Client: Which surface of the target does this binder cover? The target is the repressor MarR from Burkholderia stabilis, and the minibinder has 92 residues.

Target: MLVDEHNNRIAEALGIAPSDLMLLYALRRTPEPHCMRPTEVFRLLSVTSGAATYRIDRLVKQDLALRVDDPEDRRSYLLQLSEKGKTMANRAVEVLAEDSNACIRELSSTRLEEIRKTLHEIEEGWMRSVPVDQNPLARVIPKGDSPSV

Starting binder: MSPISIRLELIALILIGLAATDKKNSEEYSKAAKLAVKTYVNLVSNPNIKSTRKDLKKLKKAFAKMSDPKISFVFLQVIDVLEYQLDQIEKS

Backbone model:
């Protein structure tokens, strides 16, 4: 749920819907010029074609994406990230990095060193083919019913 | 300890935990965990931006193929952050 909260905060700060932010991230990840077929959008979002079309229309209306001709299929289009959309997607990644850095800084150096030692033990065990059922992570993970954020 | 190496440690730890608790997808999480550990070890033992980008590309491919699309998306977001951080180091 923390990842959802970070994305919701970023979307709010950027003035867009959280589902639209997910689509911006996906477009940004494709190679230049950052295009996706509408069928790829439907599958990525796991929604109906009508729901995906609504979200595509919303991005285009906000000038965050544009419809361009599909050179492989004249009856279809590609959804392409606009320059404004690229700027917004890059800003979203920057904010995500800044927010997660703050969370990382709150981890104590003692806790981080315990995690590092555990990871090295696991890595050494993999080099020797130690059975996976040996899980030293249970010694590092806090035991408790009182989650804090 | 750089924020990049800390994130790689946390990715590896989370993937190991997923492999231990999700028997259905254990194999794919374990493979990704080994790639994350290797990326971390390479970065710590011989810091190199170009080599780290190559390792992140392998991780990105592994994350994109994950069976659970929500988990795949979350790990791809972490790759987005790591690539951003490498870009910042390259500029400085």
């Amino acid at each position: 749920m923390l990842v959802d909260e970070h994305n919701n905060r970023i979307a709010e700060a950027l003035g867009i819907a959280p589902s639209d932010l997910m689509l911006l991230y996906a477009l940004r990840r494709t190679p230049e010029p950052h295009c996706m077929r509408p069928t790829e959008v439907f599958r990525l979002l796991s929604v109906t074609s009508g729901a995906a079309t609504y979200r595509i229309d919303r991005l285009v209306k906000q000038d965050l994406a544009l419809r361009v001709d599909d050179p492989e299929d004249r009856r279809s289009y590609l959804l392409q990230l606009s320059e404004k959309g690229k700027t917004m997607a890059n800003r979203a990644v920057e904010v995500l990095a800044e927010d997660s850095n703050a969370c990382i800084r709150e981890l104590s150096s003692t806790r981080l060193e315990e995690i590092r030692k555990t990871l090295h033990e696991i890595e050494e065990g993999w080099m020797r083919s130690v059975p996976v059922d040996q899980n030293p992570l249970a010694r590092v993970i806090p035991k408790g019913d009182s989650p804090s954020v | 300890m750089s924020p990049i190496s800390i994130r790689l440690e946390l990715i590896a730890l989370i993937l190991i935990g997923l492999a231990a608790t999700d028997k259905k997808n254990s194999e794919e999480y374990s493979k990704a965990a080994k790639l994350a550990v290797k990326t971390y070890v390479n970065l710590v033992s011989n810091p190199n931006i170009k080599s780290t980008r190559k390792d992140l590309k392998k991780l990105k491919k592994a994350f994109a193929k994950m069976s659970d699309p929500k988990i795949s998306f979350v790990f791809l977001q972490v790759i987005d952050v790591l690539e951003y951080q490498l870009d910042q180091i390259e500029k400085s």

Consultant: A largely helical one. Binder helices 1 and 2 cover target residues from A97 to W126, while helix 4 reaches the target's N7, Y25, R29 and V93. Every structure and verdict here comes from computation, not measurement.

Client: Binder R7 hydrogen-bonds to target S100, N101 and the A97 backbone, and rests against I104. Would R7H be an upgrade?

Consultant: Yes, a predicted upgrade, and it becomes the reference, the best design so far, on which mutations build. H7 keeps the S100 bond and I104 contact, while binder I6 gains target L112 and binder L13 gains target L119. The compact ring may let helix 1 settle better.

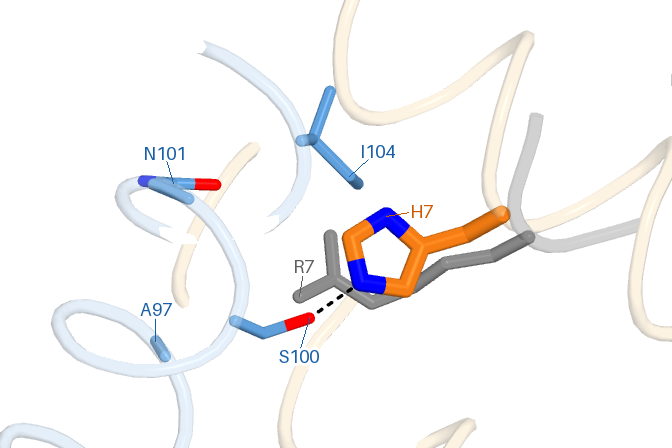
R7H with target A97, S100, N101 and I104; the old side chain is gray, the new orange and the target's blue. Only one of the repeated predictions is pictured each time, with dashes for its possible hydrogen bonds; only those that persist from model to model count as bonds in the text.

Client: Binder Q77 hydrogen-bonds to target N7 and touches Y25 and L96; binder Y84 lies against target V93, E94 and A97. Does Q77W with Y84N improve affinity?

Consultant: No, predicted affinity drops sharply, and the binder cannot be placed reliably. Crowding a polar site and removing aromatic packing could both contribute.

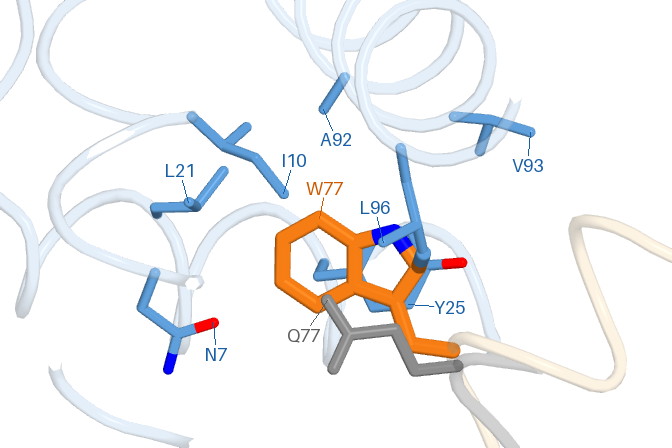
Q77W with target N7, Y25, V93 and L96.

Client: What is the expected effect of S26D with Q77R? Binder S26 has no stable contact, and Q77 has that bond to target N7.

Consultant: They are expected to diminish binding. No dependable arrangement emerges. Arginine may be unwelcome near target R29, though neither mutation is isolated.

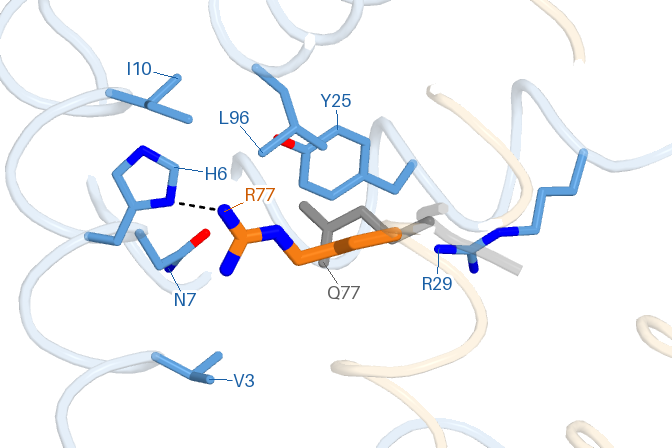
Q77R with target N7, Y25 and R29.

Client: Binder I6 nestles against target I104 and L112. Suppose someone swaps in I6F: an upgrade?

Consultant: No, a predicted downgrade, with the binder's placement uncertain. A rigid ring may be too bulky for this aliphatic patch.

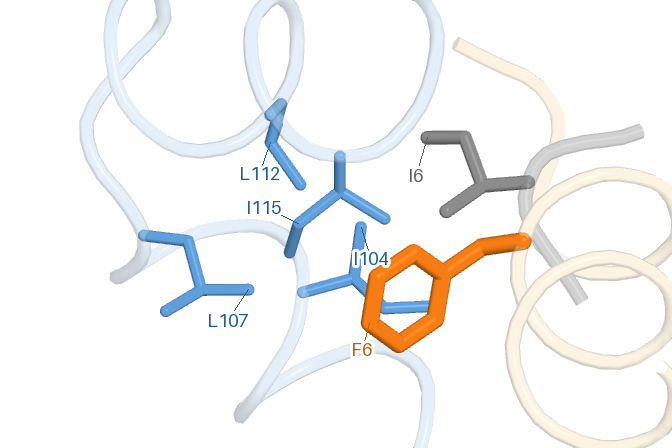
I6F with target I104, L107, L112 and I115.

Client: Binder E9 touches target L119 and forms a salt bridge with R116. Does E9W improve affinity?

Consultant: No, modelled affinity drops. The binder shifts and W9 meets target I104. Binder I6 loses target L112 and binder H7 loses I104, although helix 2 gains contacts. The large indole seems to displace helix 1.

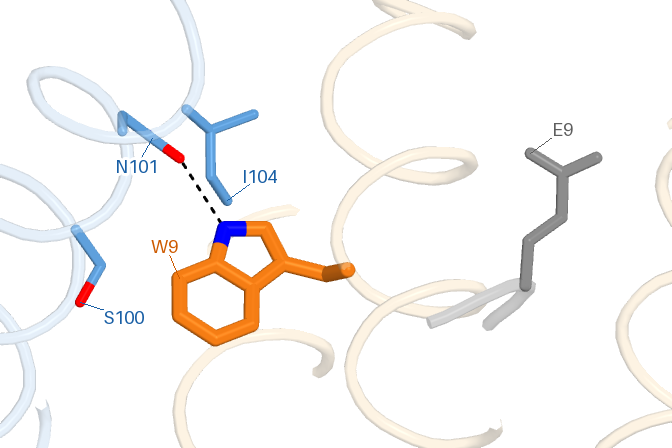
E9W with target S100, N101 and I104, the old binder overlaid on the new pose.

Client: Neither S2 nor V41 of the reference touches the target consistently. What should S2E with V41R do?

Consultant: They are expected to enhance binding, and both enter the reference. R41, on helix 2, forms a salt bridge with target E123, while E2 only grazes target R116. The bridge is the likelier cause, but this design cannot separate them.

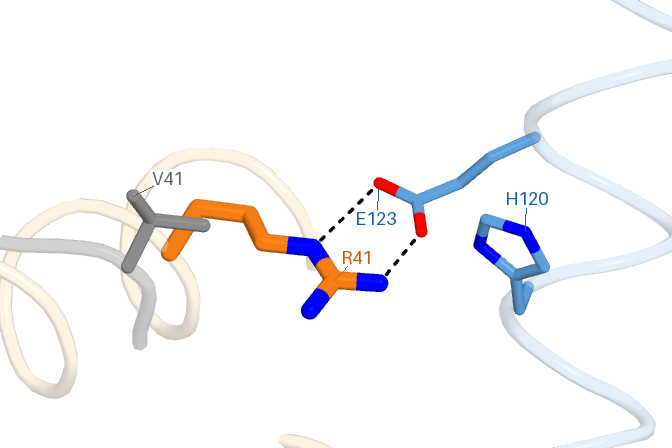
V41R with target H120 and E123.

Client: Binder A20 has no regular partner, and K34 leans on target W126. Would A20Q with K34L be an upgrade?

Consultant: No, a computed downgrade. Q20 stays unengaged and L34 touches target W126 and L137, but binder V37 loses W126. That loss may outweigh the added hydrophobic contact.

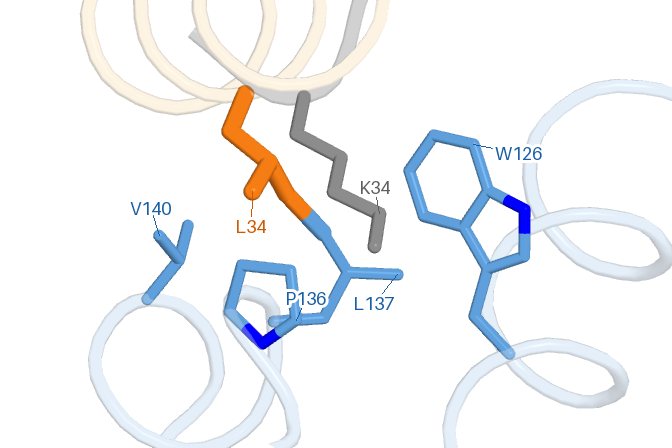
K34L with target W126 and L137.

Client: Does I6M with S30T improve affinity? Binder I6 meets target I104 and L112, while S30 has no lasting contact.

Consultant: No, predicted affinity falls. M6 keeps I104 but loses L112, and T30 finds no partner. Branched isoleucine may fit better than flexible methionine, though S30T could share the blame.

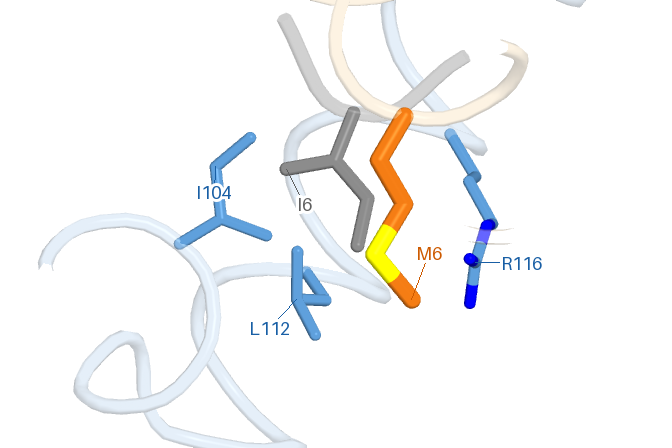
I6M with target I104, L112 and R116.

Client: Binder Q85, on helix 4, hydrogen-bonds to target N101. For my report, what is the expected effect of Q85N?

Consultant: It is expected to enhance binding and joins the reference. N85 keeps the bond, binder H7 adds packing against target S100, and binder Y84 loses target V93 and its hydrogen bond to E94. A shorter amide may be easier to hold still, but the contacts give no clear explanation.

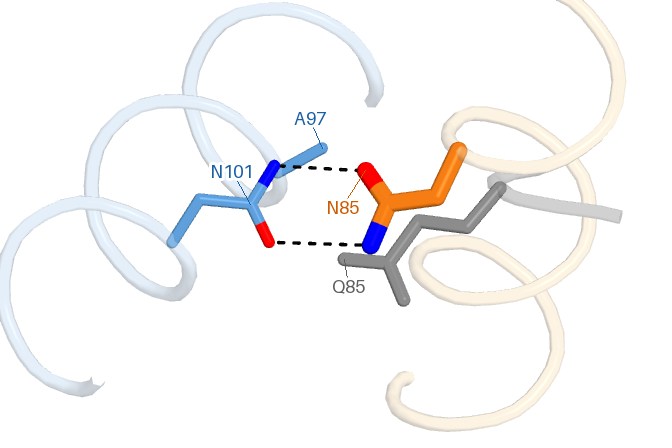
Q85N with target A97 and N101.

Client: Binder R41 has its salt bridge to target E123. Is R41L an upgrade?

Consultant: No, a predicted downgrade. L41 merely brushes target H120 and E123. Binder L10 and Y40 lose target I115 and L119 respectively, although binder V74 gains target M1. This single mutation suggests the charge pair matters.

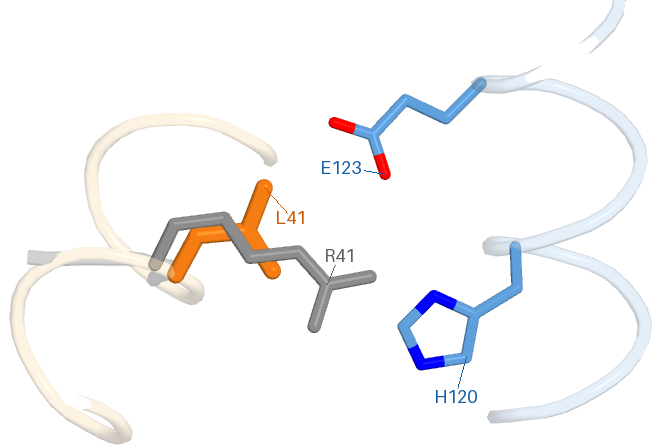
R41L with target H120 and E123.

Client: Binder S30 now skims target V132, and K34 rests on target W126. Does S30T with K34L improve affinity?

Consultant: No, computed affinity drops. L34 retains W126, while T30 has no stable contact. Each mutation has also lost ground in another pairing, but neither appears alone, so the cause stays open.

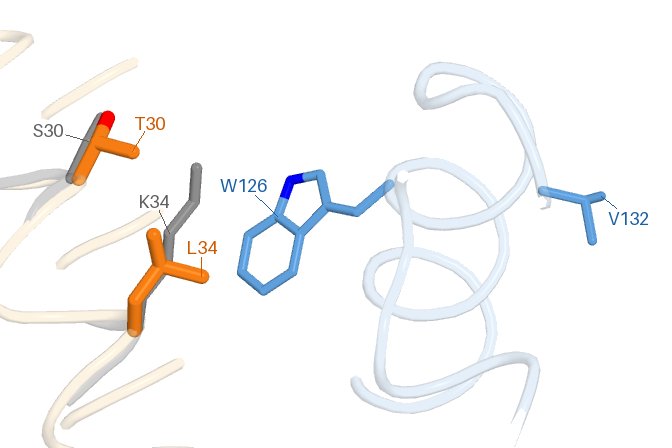
K34L and S30T with target W126 and V132.

Client: In this reference, binder E9 touches just target L119. What is expected of E9Q?

Consultant: No effect on binding is expected, so the reference stands. Q9 keeps L119, suggesting that shape matters more than charge here.

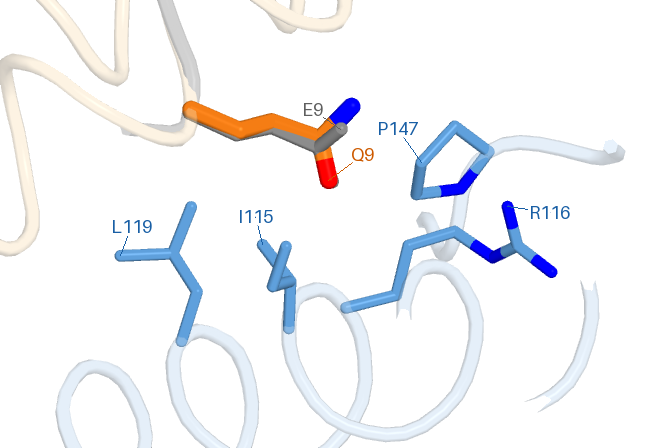
E9Q with target I115, R116 and L119.

Client: Suppose E9Q, beside target L119, comes with S72R, at a binder position lacking steady contact. An upgrade?

Consultant: No, more of a wash in the prediction. Q9 touches target I115 and L119, R72 stays unengaged, and binder F73 loses target L44. These small changes may cancel.

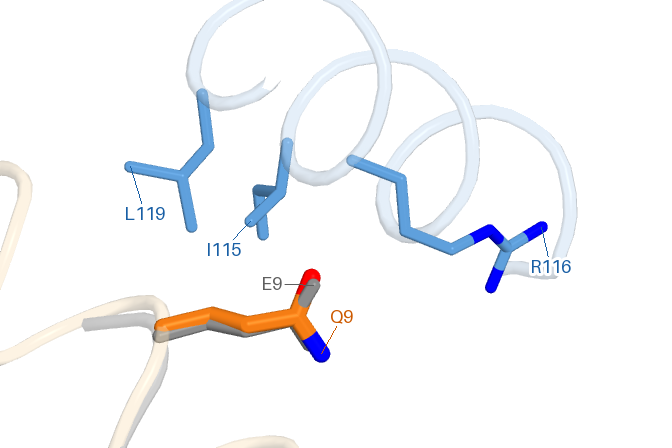
E9Q with target I115, R116 and L119.

Client: Binder H7 bonds to target S100 and touches I104; binder V37 sits against target E123 and W126. Does H7R with V37I improve affinity?

Consultant: No, predicted affinity drops steeply. The binder shifts, R7 bonds to target S100 and N101, and binder Y84 gains target E98. However, I37 loses W126 and binder Y40 loses target L119. Extra hydrogen bonds apparently cannot replace that packing. Arginine has already trailed histidine here, and V37I may add to the cost.

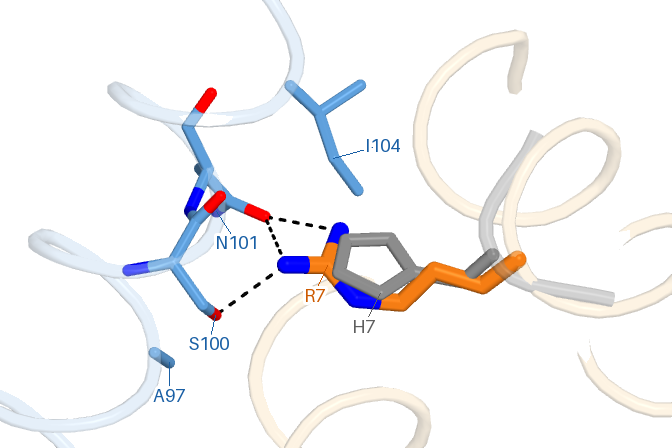
H7R with target A97, S100, N101 and I104.

Client: Binder P3 lightly touches target N101 and I104. What should P3S do?

Consultant: It is expected to leave binding about level. S3 hydrogen-bonds to N101, perhaps offset by binder Y40 losing target L119.

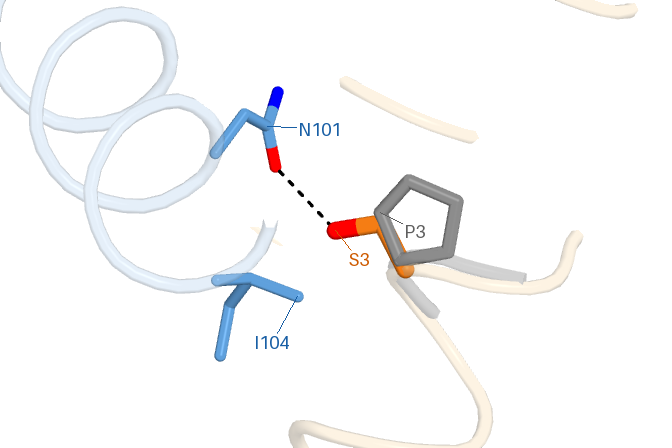
P3S with target N101 and I104.

Client: Binder F75, on helix 4, has no consistent target contact. Would F75M be an upgrade?

Consultant: No, a predicted wash. M75 is equally unengaged, which probably explains it.

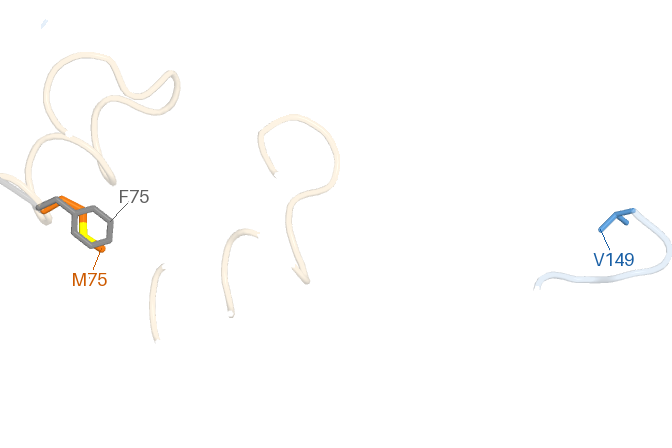
F75M with target V149.

Client: Binder V74 touches target V3. Does V74W improve affinity?

Consultant: No, modelled affinity is steady. W74 reaches target M1 as well as V3, but contact with a potentially mobile chain end may be worth little.

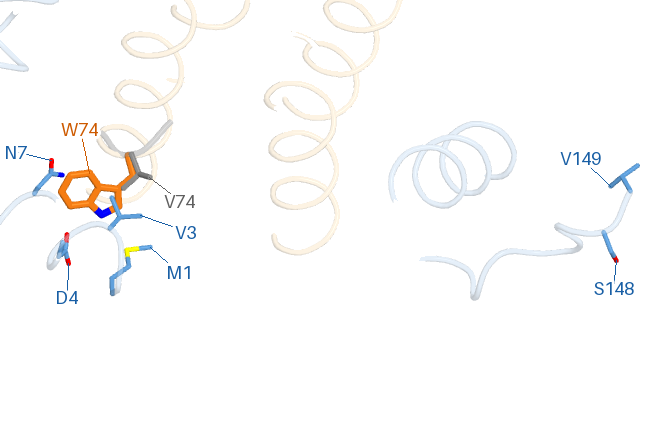
V74W with target M1, V3, D4 and N7.

Client: What is the expected effect of H7L with S26V? Binder H7 bonds to target S100 and lies against I104, while binder S26 has no firm contact.

Consultant: They are expected to diminish binding greatly. L7 keeps only I104, and V26 finds no partner. Losing the S100 bond is a plausible cause, though V26 might also disturb helix 2.

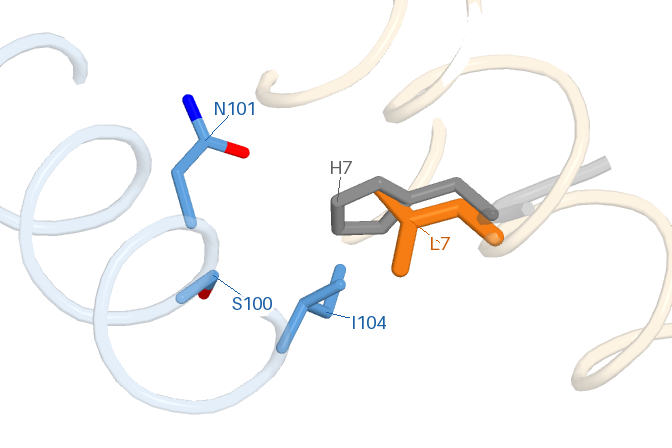
H7L with target S100, N101 and I104.

Client: Which design comes out best overall?

Consultant: The one carrying S2E, R7H, V41R and Q85N. It is predicted to bind far better than the start, with a confidently modelled interface.

Its sequence: MEPISIHLELIALILIGLAATDKKNSEEYSKAAKLAVKTYRNLVSNPNIKSTRKDLKKLKKAFAKMSDPKISFVFLQVIDVLEYNLDQIEKS

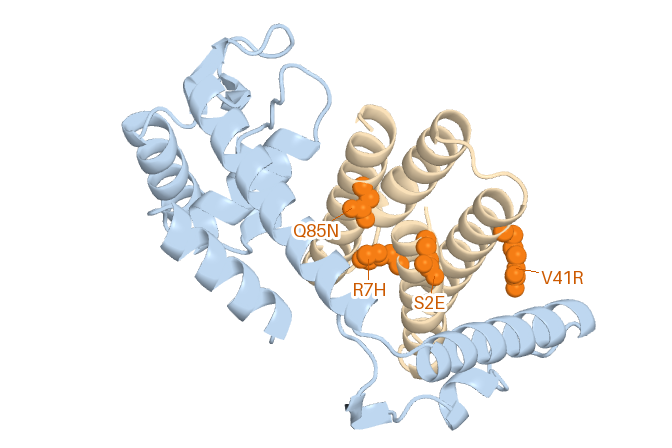
The whole final complex, target pale blue and binder pale orange, with side chains that differ from the start as orange spheres.

Client: So what does this target want from a binder?

Consultant: On helix 1, the predictions favor aliphatic side chains at binder I6, L10, L13 and I16, covering target I104, L112, I115, L119, I122 and W126. Binder position 7 suits histidine, compact yet able to bond to target S100. On helix 2, they favor binder K34 and V37 against target W126, Y40 against target L119, and a positive R41 opposite target E123.

On helix 4, the favored design has amides at 77 and 85 bonding to target N7 and N101, and an acidic D80 pairing with target R28 and R29. Binder F73 supplies an aromatic face for target M22 and Y25, while V81 and Y84 cover the area around target A97.

The predictions discourage large aromatics at binder positions 6 and 9 and leucine at 41. With less certainty, since those mutations come in pairs, they also discourage leucine at 7 and replacing Q77 or K34. The mutations at binder positions 3, 74 and 75 change little, so an added contact alone is no promise of a better design.